# A nanobody against Paenibacillus FliW

The starting design was a 113-residue nanobody, modelled with all three CDRs and part of its framework against the flagellar assembly factor FliW from Paenibacillus. Every structure here is a computed model, and the binding outcomes were predicted from those models rather than measured.

Target sequence: MIVQSTRFGEIDVSDEQLITFEAGIFGFETNRRYALLQLDNEDPTFHVLQSLSDADLAFVIAEPFLFEPAYEFELPKAISEQLEIKNEGDTQVFGIVSVRAKDNVTMNLKAPIILNKKRNKAAQIILESTNHPIRHSLIKGGA

Starting nanobody: DVQLVESGGGLVQPGGSLRLSCAASESSALSHYMAWYRQGPGEQRELVAVINKEGISKYADSVKGRFTISRDNAKNMVYLLMSNLRPEDTAVYYCNRKGFGPWGQGTQVTVSS

Folding the sequences together gives this model.
């Protein structure tokens, strides 16, 4: 299928790349269908969730463990059921990355995105723990 | 239920090396995230290393440069190569699906002269 992106132009995506957020992403709840893209073909660190209905709407995401190896949380049972997770091995975790300046890049660790890759279903959840910051810096040592 | 069986521990002198292995019982696949943890006497269980399905790995600061996690998805195996071992590395080592599911019995590593 063809997806329009302000960043990437026209993109031909496969069905395996199509992700459904039944409740959307916080602040963008009416945008429920996204294409999961790699930001840079040479660097697998960052991905993009590109809205299928809004070419201007995209989120840069990455796996939190790349920056905080000990990052863990208990997945709520209701979310596991909503996402039809039957094997925890099929679950990926992402955090939304925000770039405010070249030396101000953060990840939202309080509201991770949970993806069931076998069903191509995802949800953004809010963790009850106070130990996970909304703006976790990804930059070690500025300049 | 998935059962993970750790092996390869033992007694080793400081500066020595060990290779730990983790096997899934039955035909259950490894998780997207697999990790090694350790628990020393009187201590909390702590993350040692984590690896995703694509083979990207990260380490606790205390073991960086000395330990290597790897996985073989076709064989459903995870490994921890430990080099330049120190007495502080003495612990029971556990393989786990990054905090999900039951814990195995672990494998004891003792670093002593």
């Amino acid at each position: 299928m063809i997806v329009q992106s302000t960043r990437f132009g026209e993109i031909d995506v496969s069905d395996e790349q199509l992700i459904t957020f039944e409740a959307g992403i916080f602040g963008f709840e009416t945008n429920r269908r996204y294409a999961l893209l790699q930001l840079d073909n040479e660097d697998p660190t960052f991905h993009v969730l590109q809205s299928l209905s809004d070419a201007d709407l995209a989120f840069v995401i990455a796996e939190p463990f790349l920056f905080e190896p000990a990052y863990e949380f208990e997945l709520p049972k209701a979310i596991s059921e909503q996402l039809e997770i039957k094997n925890e091995g099929d679950t990926q975790v992402f955090g939304i990355v925000s770039v405010r300046a070249k030396d101000n890049v953060t990840m939202n660790l309080k509201a991770p995105i949970i993806l069931n890759k076998k069903r191509n279903k995802a949800a953004q959840i809010i963790l009850e723990s106070t130990n996970h910051p909304i703006r976790h810096s990804l930059i070690k040592g500025g300049a | 239920d998935v059962q993970l069986v750790e092996s390869g521990g033992g007694l080793v002198q400081p500066g020595g090396s060990l290779r730990l292995s983790c096997a899934a019982s039955e035909s259950s696949a490894l998780s997207h995230y697999m990790a090694w943890y350790r628990q020393g006497p009187g201590e909390q269980r702590e993350l040692v290393a984590v690896i995703n399905k694509e083979g990207i790995s990260k380490y606790a600061d205390s073991v960086k440069g000395r330990f290597t996690i790897s996985r073989d998805n076709a064989k459903n195996m995870v490994y921890l190569l430990m080099s330049n071992l120190r007495p502080e590395d003495t612990a029971v080592y556990y393989c786990n699906r990054k905090g999900f599911g039951p814990w195995g019995q672990g494998t004891q590593v003792t670093v002593s002269s």

Numbering runs sequentially along each chain, without an antibody scheme. Changes always refer to the binder.

CDR1 lay against target E63, G89, Q92 and V93. CDR2 covered the target's helical F65 and L66, and CDR3 reached its P69–E72 loop and E88. In the framework, binder Y37 hydrogen-bonded to target E72, and binder L47 rested against target P69 and A70.

## S31->L and Y33->K

The first candidate changed two CDR1 residues. S31 grazed target G89, while Y33 hydrogen-bonded to target E63 and the V93 backbone and lay against F65 and Q92. Predicted affinity was far lower, and the complex could not be modelled reliably. Lysine probably could not replace the ring's broad contact, but leucine may share the blame.

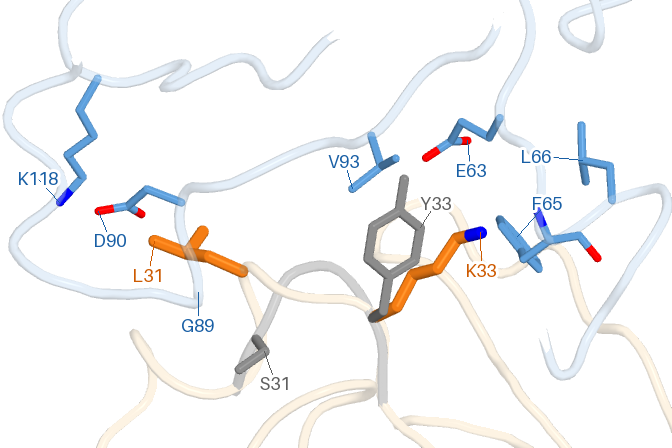
S31->L and Y33->K overlaid on the earlier pose near target E63, F65, G89 and V93, with old side chains gray, new ones orange and target residues blue. Only one of the repeated predictions is pictured each time, with dashes for its possible hydrogen bonds; the text goes by what most predictions agree on, which may be fewer bonds.

## R97->Y

R97 in CDR3 made only light contact with target N87 and E88. Tyrosine there was predicted to be very damaging and left the binding pose uncertain. A flexible positive side chain may suit the acidic E88 better than a rigid ring does.

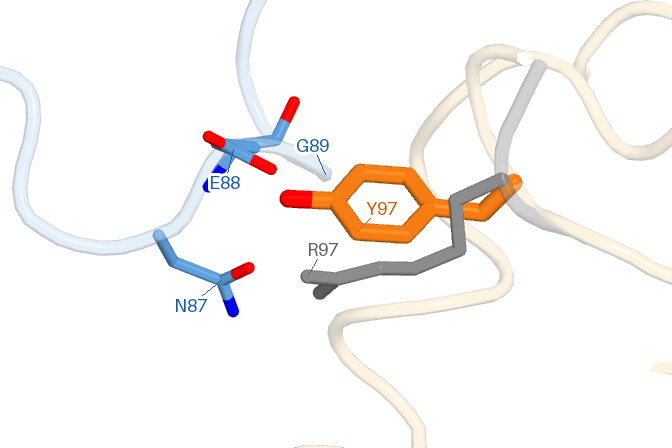
R97->Y overlaid on the earlier pose, with target N87, E88 and G89.

## V50->R

V50 in CDR2 sat against target F65 and P69. The arginine candidate was far inferior by the score. No dependable pose emerged, plausibly because a long, charged side chain fits poorly against this nonpolar patch.

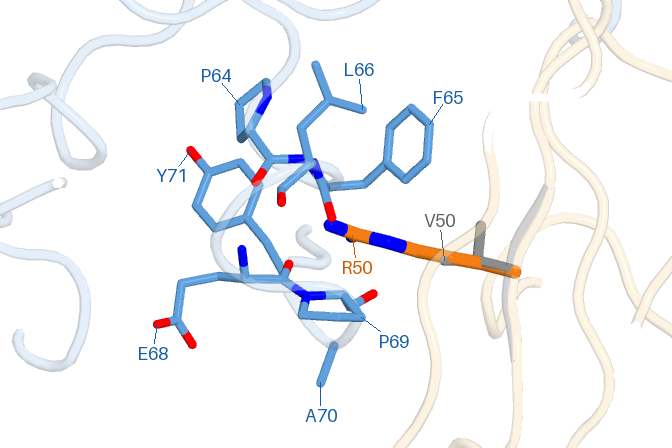
V50->R overlaid on the earlier pose, with target F65, L66 and P69.

## K98->M

K98 in CDR3 hydrogen-bonded to the backbone of target P69 and Y71 and lay alongside E72. The change to methionine was predicted to diminish binding sharply, and the model found no convincing placement. Methionine has similar reach but lacks the amino group that donates to backbone carbonyls, which was the likely problem.

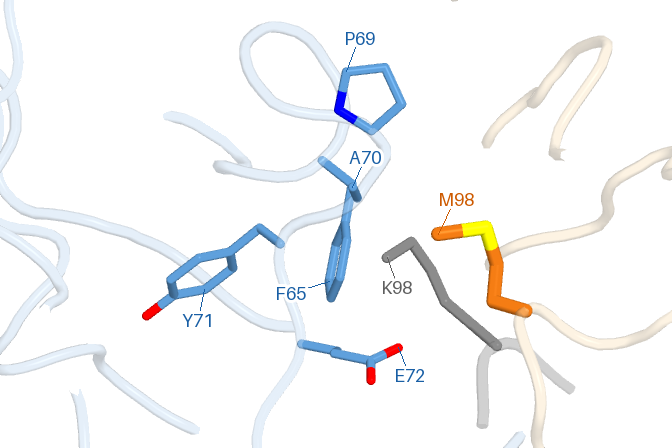
K98->M beside target P69, Y71 and E72.

## S31->Y and N52->M

S31 skimmed target G89, and N52 in CDR2 hydrogen-bonded to target E63 while touching F65. With both replaced, predicted affinity fell steeply and the pose became unreliable. Methionine cannot reproduce asparagine's hydrogen bond and tyrosine adds bulk, so either could have been responsible.

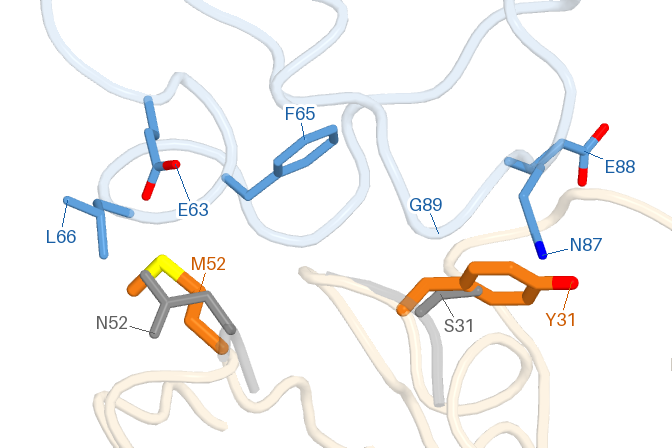
N52->M and S31->Y with target E63, F65, N87 and G89.

## K53->D and K58->R

In CDR2, K53 had no consistent partner, whereas K58 lay across target F65, L66 and P69 and hydrogen-bonded to the L66 backbone. Together the changes were predicted to boost binding, and this candidate became the best design so far.

R58 kept lysine's contacts, and D53 formed a salt bridge with target K117. Binder H32 also gained contact and a hydrogen bond with K117, while losing its bond to target Q92. Reversing the charge near K117 plausibly helped, though this candidate could not separate the two changes.

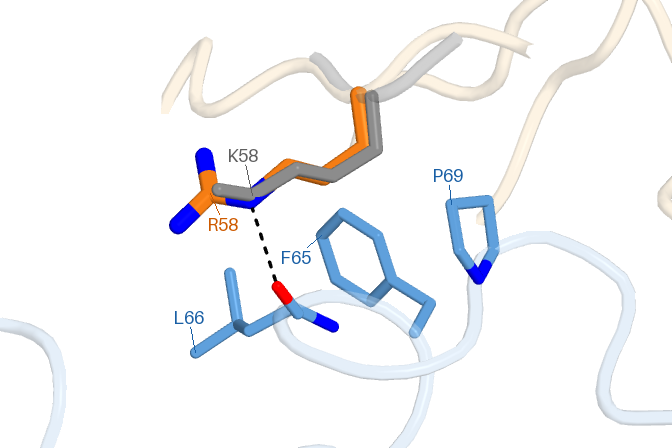
K58->R against target F65, L66 and P69.

## F100->W

F100 in CDR3 leaned on target E88. Tryptophan was predicted to be advantageous and was carried forward. Its larger ring also reached target F73, L75 and T91 and hydrogen-bonded to the F73 backbone. The extra surface and the indole NH, a donor that phenylalanine lacks, probably explain the gain.

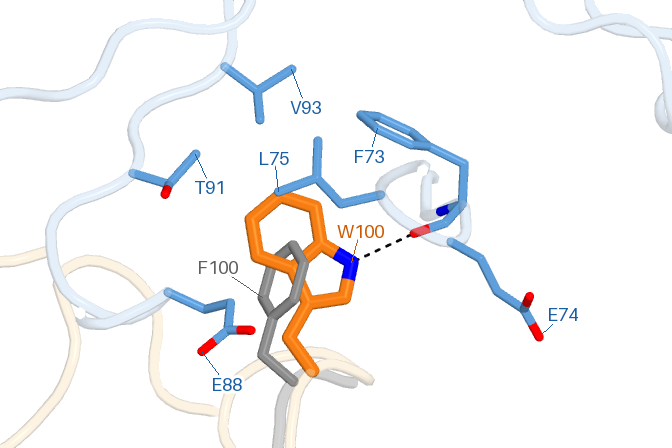
F100->W among target F73, L75, E88 and T91.

## H32->Y

H32 in CDR1 hydrogen-bonded to target E63 and K117, touched Q92, and made a backbone-to-backbone bond with G89. The change was predicted to be tolerated, with no clear gain, so histidine stayed.

Tyrosine kept the G89 bond and added one to Q92, but the bonds to E63 and K117 disappeared, as did binder D53's salt bridge. The new bond may have compensated, or the lost ones may have contributed little.

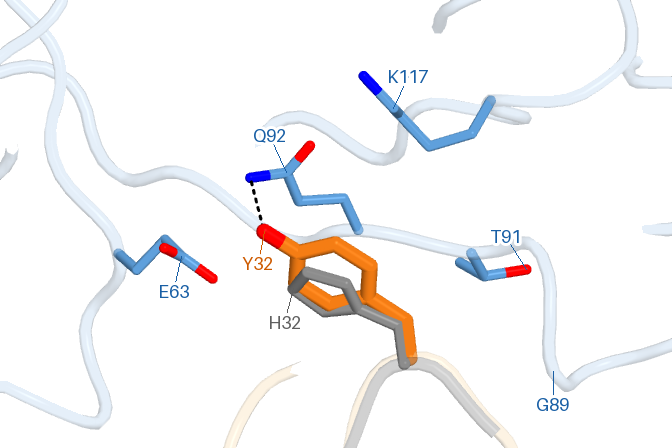
H32->Y with target E63, G89, Q92 and K117.

## S31->Y

This candidate changed only S31, which by now rested against target G89. It was far inferior by the score to the best design so far. Tyrosine touched target N87 as well as G89, so the contacts alone did not explain the drop, though bulk here may strain the fit of CDR1.

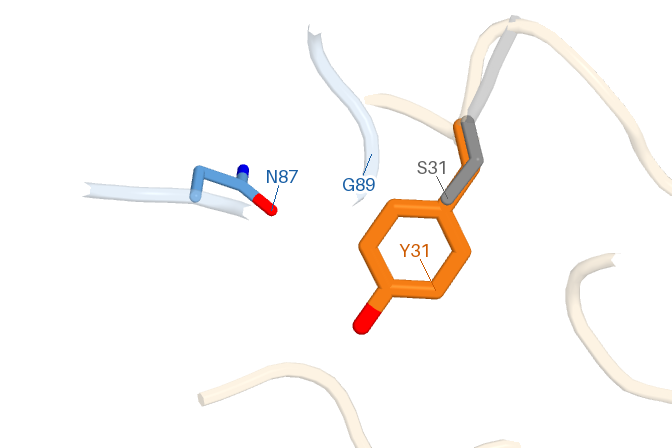
S31->Y beside target N87 and G89.

## S31->R

Arginine next replaced the same serine beside target G89. Predicted affinity was much lower. R31 contacted target E88 and G89 and binder I56 reached target P44, but binder H32 no longer lay against target K117. The long side chain may have nudged CDR1 out of its preferred position.

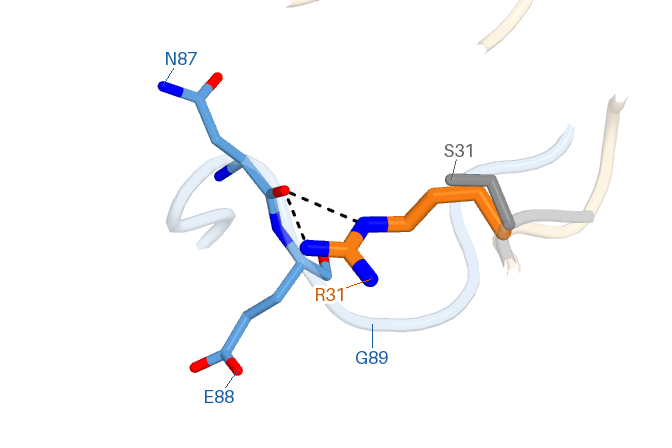
S31->R beside target N87, E88 and G89.

## S31->G

Glycine removed the side chain that S31 held against target G89. The change was predicted to boost binding, giving a new best design so far.

G31 only brushed G89. Elsewhere, binder I56 gained contact with target P44 and L66, and binder R97 hydrogen-bonded to target N87, while binder W100 lost touch with target L75. Less bulk or greater backbone freedom may have let the nanobody settle more favorably.

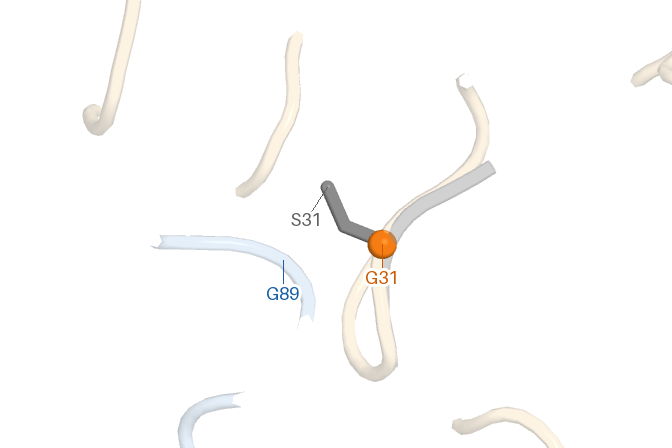
S31->G next to target G89.

## Y59->V

Y59 in CDR2 had only marginal contact with target P69. Predicted affinity was about the same with valine, and the change was not kept. V59 stayed just as peripheral, which probably explains the indifference, although binder I56 lost contact with target L66.

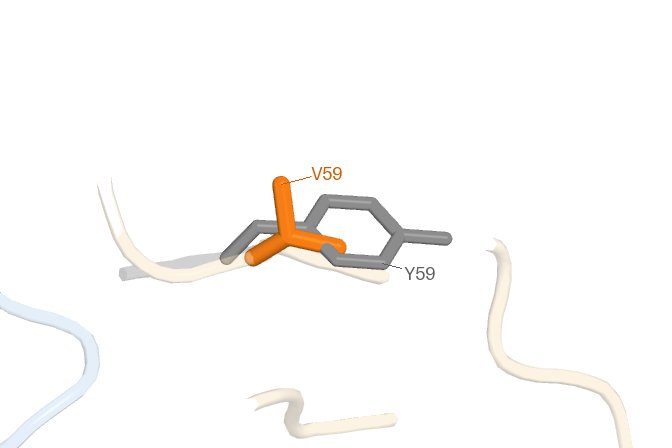
Y59->V, with no target residue near enough to be drawn.

## K98->E

By this point K98 had a salt bridge with target E72, besides its bonds to the P69 and Y71 backbone. Glutamate was predicted to be severely damaging, and no trustworthy pose remained. Like methionine, it cannot donate those hydrogen bonds, and it would probably repel E72 as well.

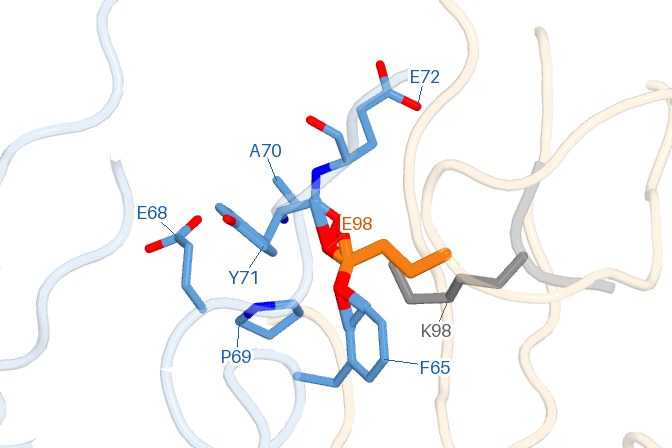
K98->E beside target P69, Y71 and E72.

## R58->K

This candidate restored the original lysine where R58 covered target F65, L66 and P69 and bonded to the L66 backbone. The reversal was predicted to be neutral, so arginine remained. Lysine covered the same residues without the hydrogen bond. Either side chain seemed adequate, suggesting that K53->D supplied most of the earlier paired gain.

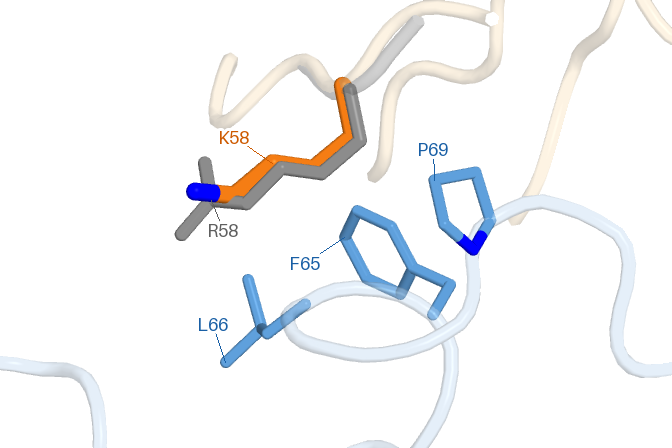
R58->K against target F65, L66 and P69.

## N52->Y and W100->V

N52 bonded to target E63 and touched F65, while W100 bonded to the target's F73 backbone and contacted E88, T91 and V93. Replacing both was predicted to diminish binding greatly, leaving the pose unresolved. Valine lacks tryptophan's reach and donor, and tyrosine may crowd position 52, but their effects could not be separated.

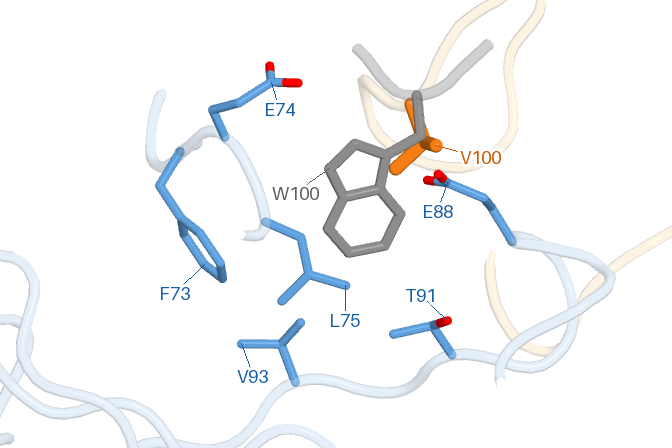
W100->V among target F73, E88, T91 and V93.

## Y33->D and Y59->V

Y33 still spanned target E63, F65, Q92 and V93, and Y59 lay at the fringe of target P69. The candidate was far inferior by the score and could not be placed with confidence. Because Y59->V alone had been tolerated, Y33->D was the likely cause: it removed the ring and set a negative charge near target E63.

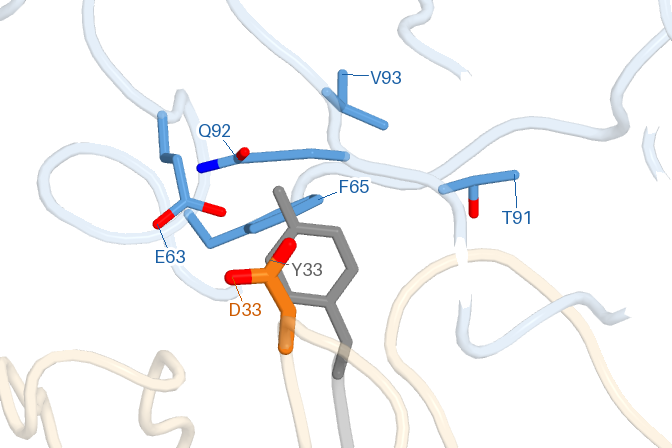
Y33->D with target E63, F65, Q92 and V93.

## G31->P

G31 made only glancing contact with target G89. With proline, predicted affinity dropped substantially. P31 pressed against G89, while binder R97 lost its bond to target N87 and binder W100 its contact with target V93. Proline adds bulk and stiffens the backbone, and either could have undone the fit that glycine allowed.

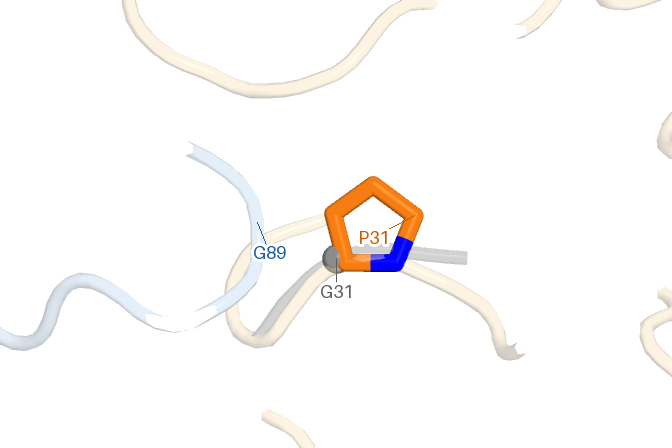
G31->P next to target G89.

## The final design and what FliW favors

The best design overall carried S31->G, K53->D, K58->R and F100->W. Its predicted affinity was far higher than that of the starting design, and its interface was modelled with confidence.

Final nanobody: DVQLVESGGGLVQPGGSLRLSCAASESSALGHYMAWYRQGPGEQRELVAVINDEGISRYADSVKGRFTISRDNAKNMVYLLMSNLRPEDTAVYYCNRKGWGPWGQGTQVTVSS

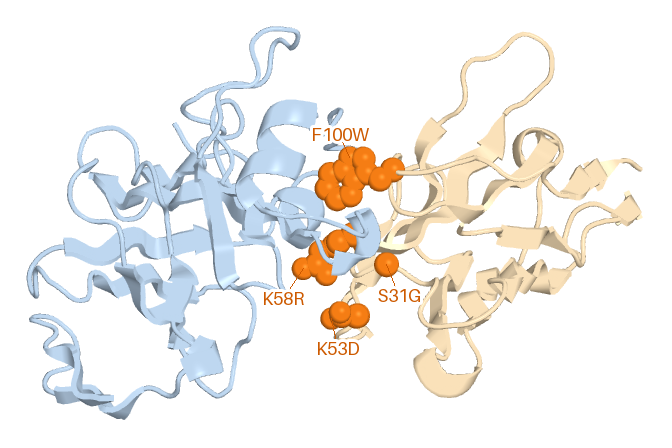
The final complex, with the target pale blue, the binder pale orange and side chains that differ from the start as orange spheres.

The predictions favored positive side chains in CDR3: lysine at binder position 98 for the target's P69 and Y71 backbone and E72, and arginine at 97 for N87 and E88. They also favored tryptophan at 100, which supplied a broad ring and a donor to the target's F73 backbone.

Around target F65 and P69, the models favored compact, nonpolar valine at binder position 50, with arginine or lysine at 58. Binder Y33 and N52 both bonded to target E63 and appear worth keeping, although they were only changed in pairs. Aspartate at 53 seemed to suit target K117, and glycine did best at 31, facing target G89. Positions 32 and 59 each tolerated an alternative.

The predictions argued against bulk or proline at binder position 31, a long charged residue at 50, loss of the positive side chain at 97 or 98, and probably loss of the ring at 33.